Student: The target is a Cyanovirin-N domain-containing protein from Penicillium: MAFQKTACGVHLDAQPGATTLIATCNNDEGSGLETALVLDDYLGNEDGHLTWGGHGFSQKARNMSVSSEGPNHDPILHVDLAGPDGKYTTSDIDLAEHIANIDGELVVLPL

The starting minibinder is: QSEREKAREMKRLFRAAYGISFDDYIRRLRGRKPSLEEIAAALKDFSRLLRKAGKAHLQKVFYKEFLRLLMQ

Modelled complex:
């Protein structure tokens, strides 16, 4: 849903179990609104992999970041997650797959 | 204003704006298996109306109730 096209200042506030995506999103009148979305409400750790529809992904996580990648400036979340063996592996996810800017608010759309 | 009161006011405004109850609209929408684009457009449409009516404080309860019912 390409929310990054109408947003700036996309970054994380890393809090284990409550990691928050922060951005300034334009509403439909073009005013920039600072908004936040708790990613742990929508993302889980399934055997060391980020999963939409889970929760609590950042409880056992390291090295979290969001990068702007490719010609569309895709907002890619990068994180090292603990797998079932306790080893950390790098996982990534395109946040724009299910996150939209709705009139200046970050909203997670259904799977 | 409590979350229940916000939800009641939001649903009243929704019915006034669209002529159909909030719950009936969502049930019908769910039956059409809408795309993510259609869901986002529906959210944006009423969200904009709430803001223009000075009711932006109802937008979050609108998103929550809309998506909760859509996922039933």

Tutor: The structures are modelled, so read every effect on binding as a prediction rather than a measurement.

Student: Say whether the binder swap p.Tyr63Leu raises binding.

Tutor: It does, by a large predicted margin. In helix 4, the binder's Tyr63 rests against target Ile102, Glu105 and Val107 and hydrogen-bonds to the Ile102 backbone. Leucine keeps those neighbours, while binder Gln59 takes over the backbone bond, giving up its bond to target Asp103. Binder Ser47 also meets that aspartate. The smaller hydrophobic side chain may let the helices settle better. This mutant becomes the running best.

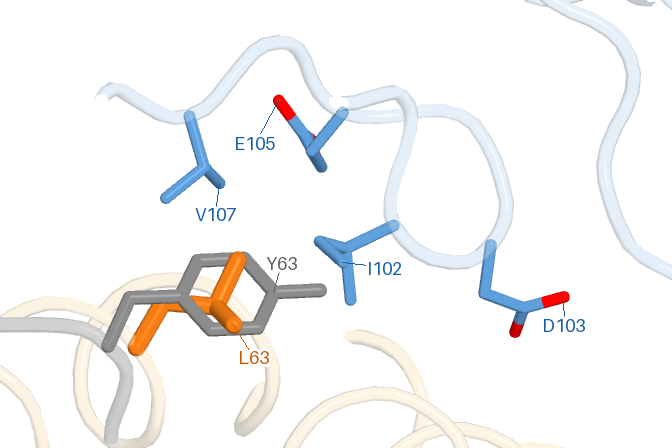
The p.Tyr63Leu swap, with the old side chain gray, the new one orange, and target Ile102, Asp103, Glu105 and Val107 blue. Here and below, any dashes link polar atoms that lie close in one sampled model; only those that persist from model to model count as bonds in the text.

Student: Is binding lost with p.Arg51Leu?

Tutor: Yes, predicted binding declines sharply. The binder's Arg51, in helix 3, forms salt bridges with target Glu29 and Asp103. With leucine there, the binder has no reliable placement on the target, probably because a short, oily side chain cannot pair with those acidic loop residues.

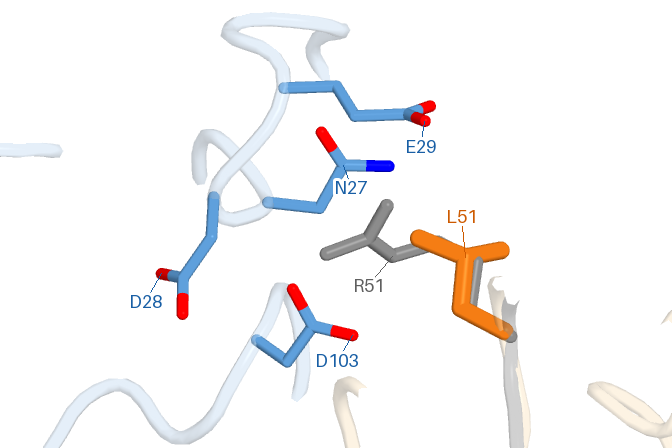
The p.Arg51Leu mutant laid onto the earlier pose, near target Asn27, Asp28, Glu29 and Asp103.

Student: Indicate whether p.Ser47Ala raises, lowers or preserves binding.

Tutor: It lowers it in the prediction. Binder Ser47, in helix 3, sits against target Asp103, whereas alanine only grazes that area. Binder Gln59 also loses its hydrogen bond to the target's Ile102 backbone, so the serine hydroxyl may help keep this polar region aligned.

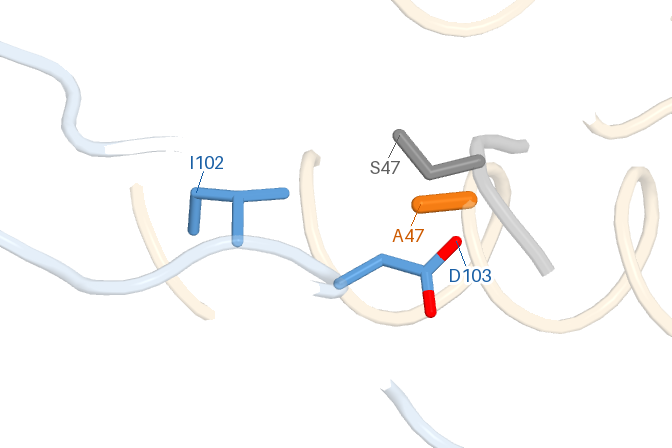
The p.Ser47Ala swap beside target Ile102 and Asp103.

Student: Would p.Gln59His tighten or loosen the grip on the target?

Tutor: Loosen it, as modelled. Histidine at this helix 4 position keeps the bond to the target's Ile102 backbone, but leans on target Ile102 and Asp103 instead of Glu105. Binder Ser47 loses touch with target Asp103. Perhaps the rigid ring fits between its neighbours less easily than flexible glutamine does.

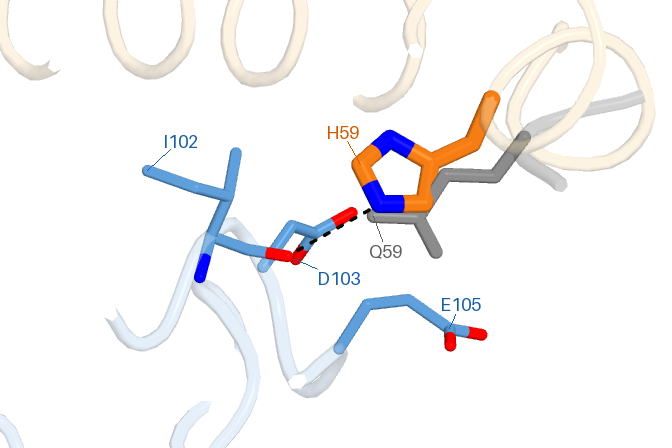
The p.Gln59His swap with target Ile102, Asp103 and Glu105.

Student: Quick sanity check on p.Ser47Arg: gain, loss or wash?

Tutor: A large predicted loss. The binder's serine touches target Asp103, so a positive charge might seem a natural partner, yet this mutant has no convincing bound arrangement. I would infer that arginine is too bulky for the space.

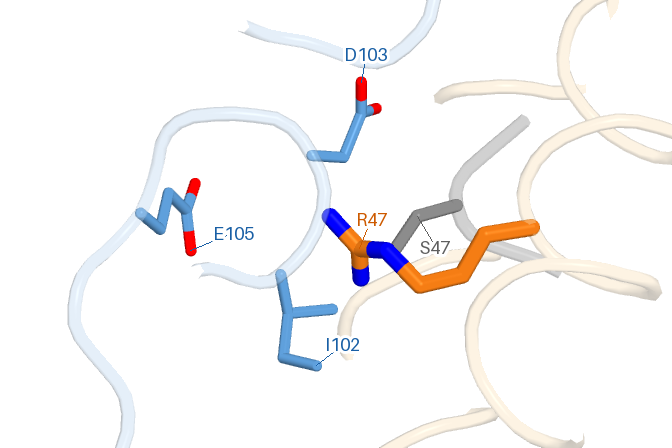
The p.Ser47Arg swap near target Ile102, Asp103 and Glu105.

Student: Say whether p.Lys44Asp raises binding.

Tutor: It doesn't; it greatly lowers predicted binding. Binder Lys44, in helix 3, lies against target Ile102, and the aspartate mutant cannot be placed with confidence. Lysine's long carbon chain can cover a hydrophobic neighbour. Aspartate lacks that reach, and its charge may be repelled by the target's nearby Asp28 and Asp103.

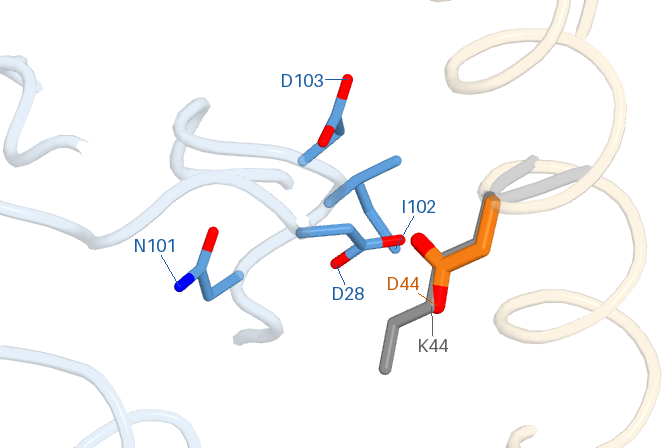
The p.Lys44Asp mutant superimposed on the earlier pose, with target Asp28, Asn101, Ile102 and Asp103.

Student: Is binding lost with p.Arg51His?

Tutor: Yes, computed binding falls steeply. Histidine still reaches target Glu29 and Asp103, but hydrogen bonds replace arginine's salt bridges. Binder Gln59 also slips off target Glu105, and binder Leu63 off target Val107. Histidine is mostly neutral, which suggests that this site needs a positive charge as well as polarity.

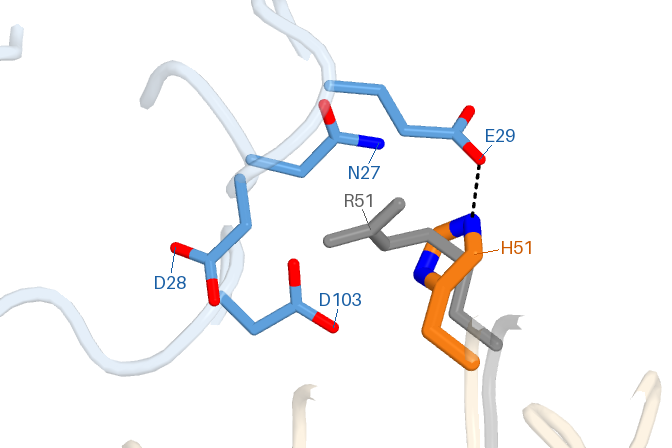
The p.Arg51His swap among target Asn27, Asp28, Glu29 and Asp103.

Student: Does p.Leu63Asn raise, lower or preserve binding?

Tutor: It lowers predicted binding. Asparagine hydrogen-bonds to target Glu105 and still touches Val107, but gives up leucine's contact with target Ile102. The side chains are similar in size, so the likely lesson is that hydrophobic cover suits these strand residues better than an added polar bond.

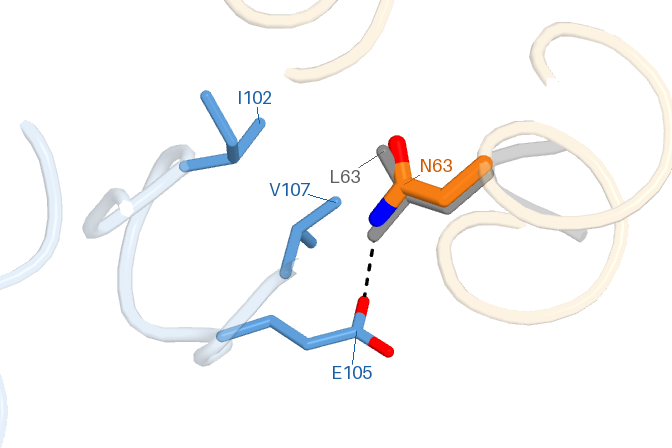
The p.Leu63Asn swap facing target Ile102, Glu105 and Val107.

Student: Would p.Leu43Phe, p.Lys60Asn and p.Leu70Trp together tighten or loosen the grip?

Tutor: They are predicted to loosen it greatly. In the running best, binder Leu43 in helix 3 meets target Ile102. In helix 4, binder Lys60 meets target Glu105, and binder Leu70 just brushes target Pro110. The mutant yields no trustworthy complex. The larger rings could crowd the interface, but no single swap can be blamed.

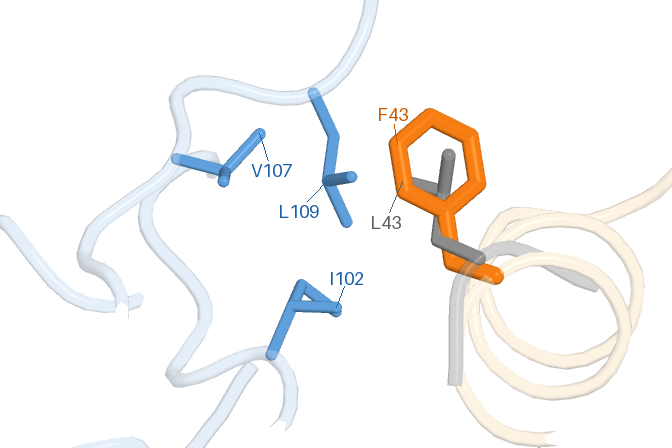
The p.Leu43Phe swap, with the mutant laid onto the earlier pose, near target Ile102, Val107 and Leu109.

Student: Quick check on p.Arg48His: gain, loss or wash?

Tutor: Loss, and a large one in the prediction. Binder Arg48, in helix 3, makes a salt bridge with target Asp28, which histidine hardly reaches. Binder Arg51 and Gln59 gain contact with target Asp103, but that apparently cannot replace the missing charge pair.

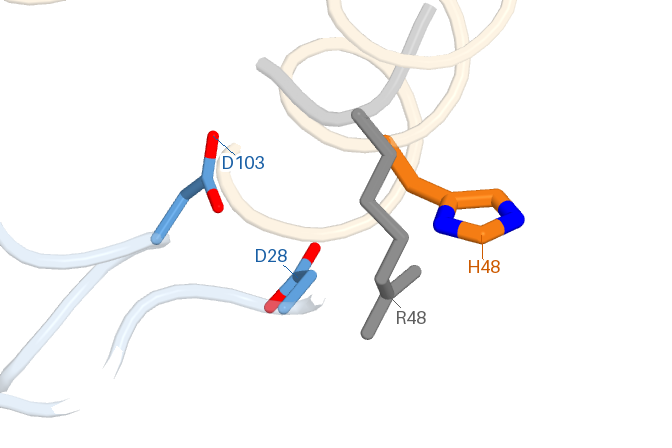
The p.Arg48His swap with target Asp28 and Asp103.

Student: Say whether p.Gln59Arg raises binding.

Tutor: It doesn't; modelled binding drops. Arginine moves the backbone hydrogen bond from target Ile102 to Asp103 and forms salt bridges with target Asp103 and Glu105. Binder Lys60 also pairs with that glutamate, while binder Ser47 loses contact with the aspartate. On balance these contacts look favorable, so they don't explain the result.

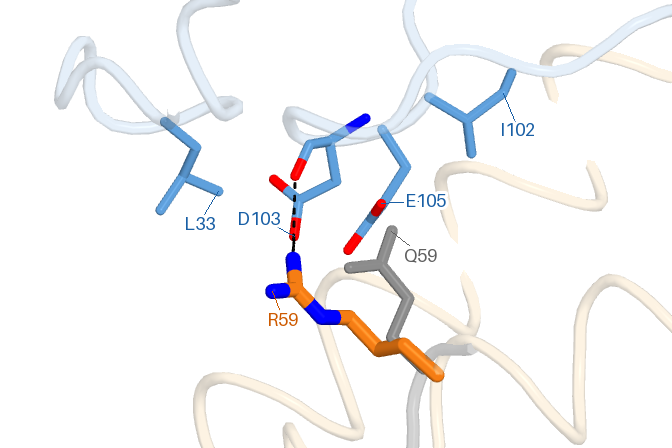
The p.Gln59Arg swap near target Leu33, Ile102, Asp103 and Glu105.

Student: Is binding lost with p.Arg51Ile?

Tutor: Yes, a severe decline is predicted, and no dependable binding position emerges. Like leucine, isoleucine has no charge to offer target Glu29 and Asp103. Taken with the histidine mutant, this points to a need for arginine's charge, its reach, or both.

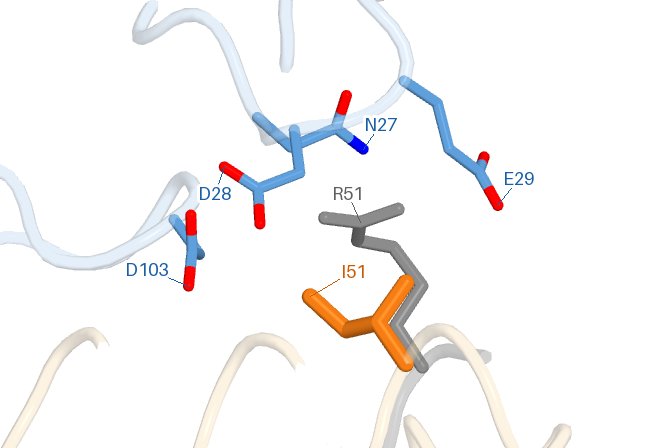
The p.Arg51Ile mutant overlaid on the earlier pose, with target Asn27, Asp28, Glu29 and Asp103.

Student: Indicate whether p.Leu36Asn raises, lowers or preserves binding.

Tutor: It lowers predicted binding a great deal. Binder Leu36, in helix 3, touches Met1 and Leu109, near opposite ends of the target's chain. Asparagine keeps those contacts and adds a hydrogen bond to the target's Pro110 backbone, so the contacts leave this drop unexplained.

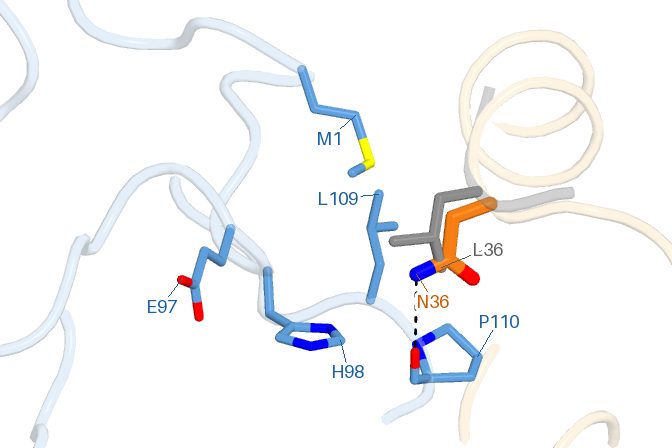
The p.Leu36Asn swap near target Met1, Leu109 and Pro110.

Student: Would p.Leu36Asp tighten or loosen the grip?

Tutor: Tighten it, according to the prediction, and this mutant becomes the running best, retaining p.Tyr63Leu. Aspartate touches target Met1 and Leu109 just as leucine does, so the contacts offer no explanation. Since the similarly shaped asparagine fares poorly, the negative charge may be what matters, though that is only an inference.

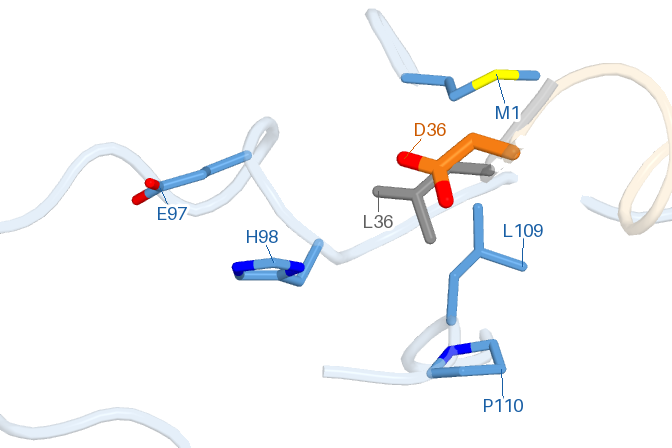
The p.Leu36Asp swap near target Met1, Leu109 and Pro110.

Student: Quick sanity check on p.Lys44Gln: gain, loss or wash?

Tutor: A heavy computed loss. Glutamine leaves target Ile102 and turns to Asp103, hydrogen-bonding to its side chain and backbone. As with aspartate at this binder position, losing lysine's long carbon chain or its positive charge is the likely cost, and the new hydrogen bonds don't appear to repay it.

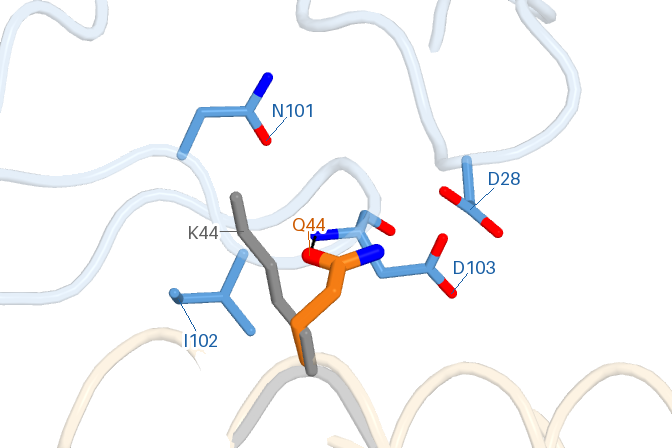
The p.Lys44Gln swap with target Asp28, Asn101, Ile102 and Asp103.

Student: Say whether combining p.Glu38Ala, p.Ser47Ala and p.Met71Ala raises binding.

Tutor: It doesn't; expected binding is far lower. Binder position 38, in helix 3, has no lasting target contact before or after. In helix 4, binder Ala71 loses methionine's contact with target Pro110. Binder Ala47 only skims target Asp103, and binder Gln59 again loses its bond to the target's Ile102 backbone. The serine swap is unfavorable alone in an earlier design, so it may contribute, but its share here is unknown.

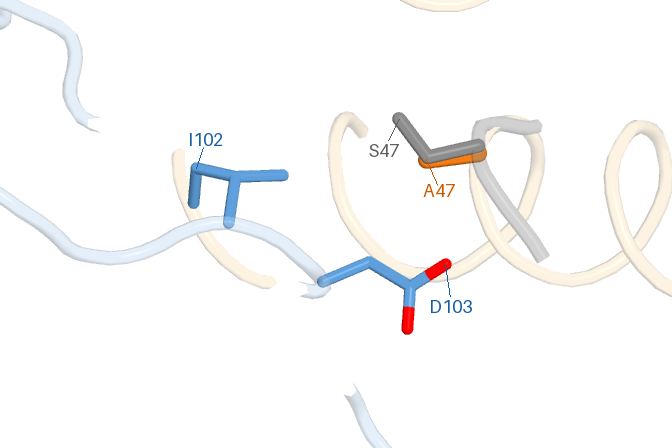
The p.Ser47Ala swap in the combined mutant, beside target Ile102 and Asp103.

Student: Is binding lost with p.Ala40Lys, p.Gln59Lys and p.Met71Ala together?

Tutor: No, the prediction is a gain, and these swaps all join the running best. In helix 3, binder Ala40 scarcely reaches the target, whereas lysine stretches across target Ala100, Ile102 and Leu109. Binder Lys59 trades glutamine's contacts with target Ile102 and Glu105 for a salt bridge and a backbone hydrogen bond with Asp103. Binder Ala71 lets go of target Pro110. Broader hydrophobic cover and charge pairing are both plausible benefits, but neither is isolated, and arginine at 59 makes similar bonds without helping.

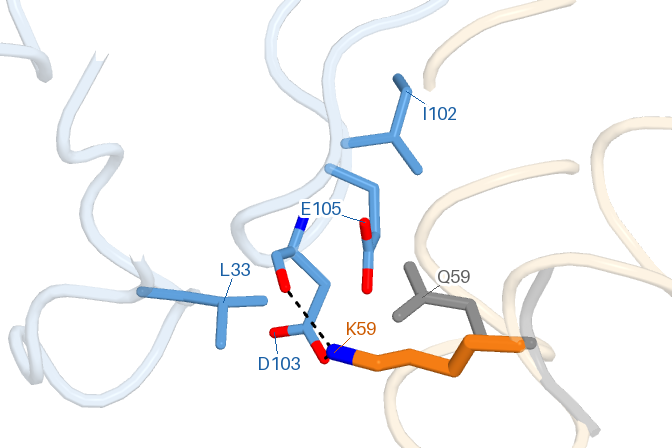
The p.Gln59Lys swap near target Leu33, Ile102, Asp103 and Glu105.

Student: Does p.Leu43Val raise, lower or preserve binding?

Tutor: It sharply lowers modelled binding. Valine still touches target Ile102, but its neighbours shift. Binder Lys40 loses target Ala100 and Leu109, and binder Lys44 leaves target Ile102 for a salt bridge with Asp28. Valine is shorter and less comfortable in a helix, so it may change how helix 3 sits on the hydrophobic surface.

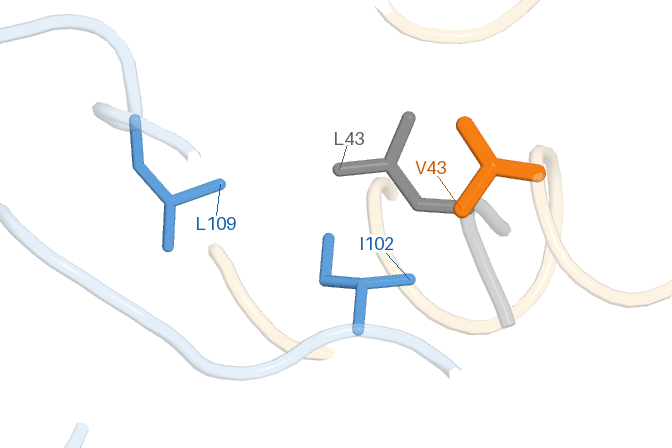
The p.Leu43Val swap with target Ile102 and Leu109.

Student: Which design is best overall?

Tutor: The one carrying p.Leu36Asp, p.Ala40Lys, p.Gln59Lys, p.Tyr63Leu and p.Met71Ala. It is predicted to bind far better than the starting design, and its interface is modelled with confidence.

Its sequence is: QSEREKAREMKRLFRAAYGISFDDYIRRLRGRKPSDEEIKAALKDFSRLLRKAGKAHLKKVFLKEFLRLLAQ

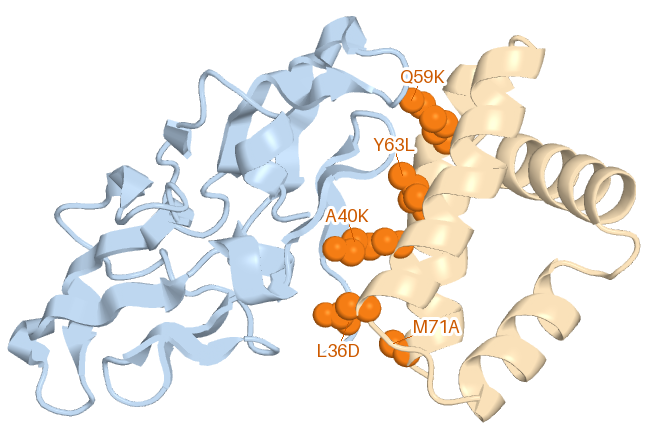
The whole final complex, with the target pale blue, the binder pale orange, and side chains that differ from the start as orange spheres.

Student: What does this target want from a binder?

Tutor: The predictions favor hydrophobic cover over target Ile102, Val107, Leu109 and Pro110, supplied by the binder's helices 3 and 4. Leucine is preferred to valine at binder position 43, and to tyrosine or asparagine at 63. The long side chains of binder Lys44 and Lys40 extend that cover, although Lys40 is assessed only alongside other swaps. Binder Ile39, Leu67 and Leu70 gather around target Pro110.

They also favor long, positive side chains facing the acidic loops: binder Arg48 for target Asp28, and binder Arg51 for target Glu29 and Asp103. Binder Lys59 fits that pattern, with its individual benefit uncertain. Small, polar serine is the preferred choice among those tried at binder position 47, and aspartate at 36.

The predictions argue against putting shorter, neutral residues in place of those arginines, aspartate or glutamine at 44, alanine or arginine at 47, histidine or arginine at 59, or asparagine at 36. They also caution against choosing a swap just because it adds a hydrogen bond or salt bridge, especially when it uncovers the target's Ile102.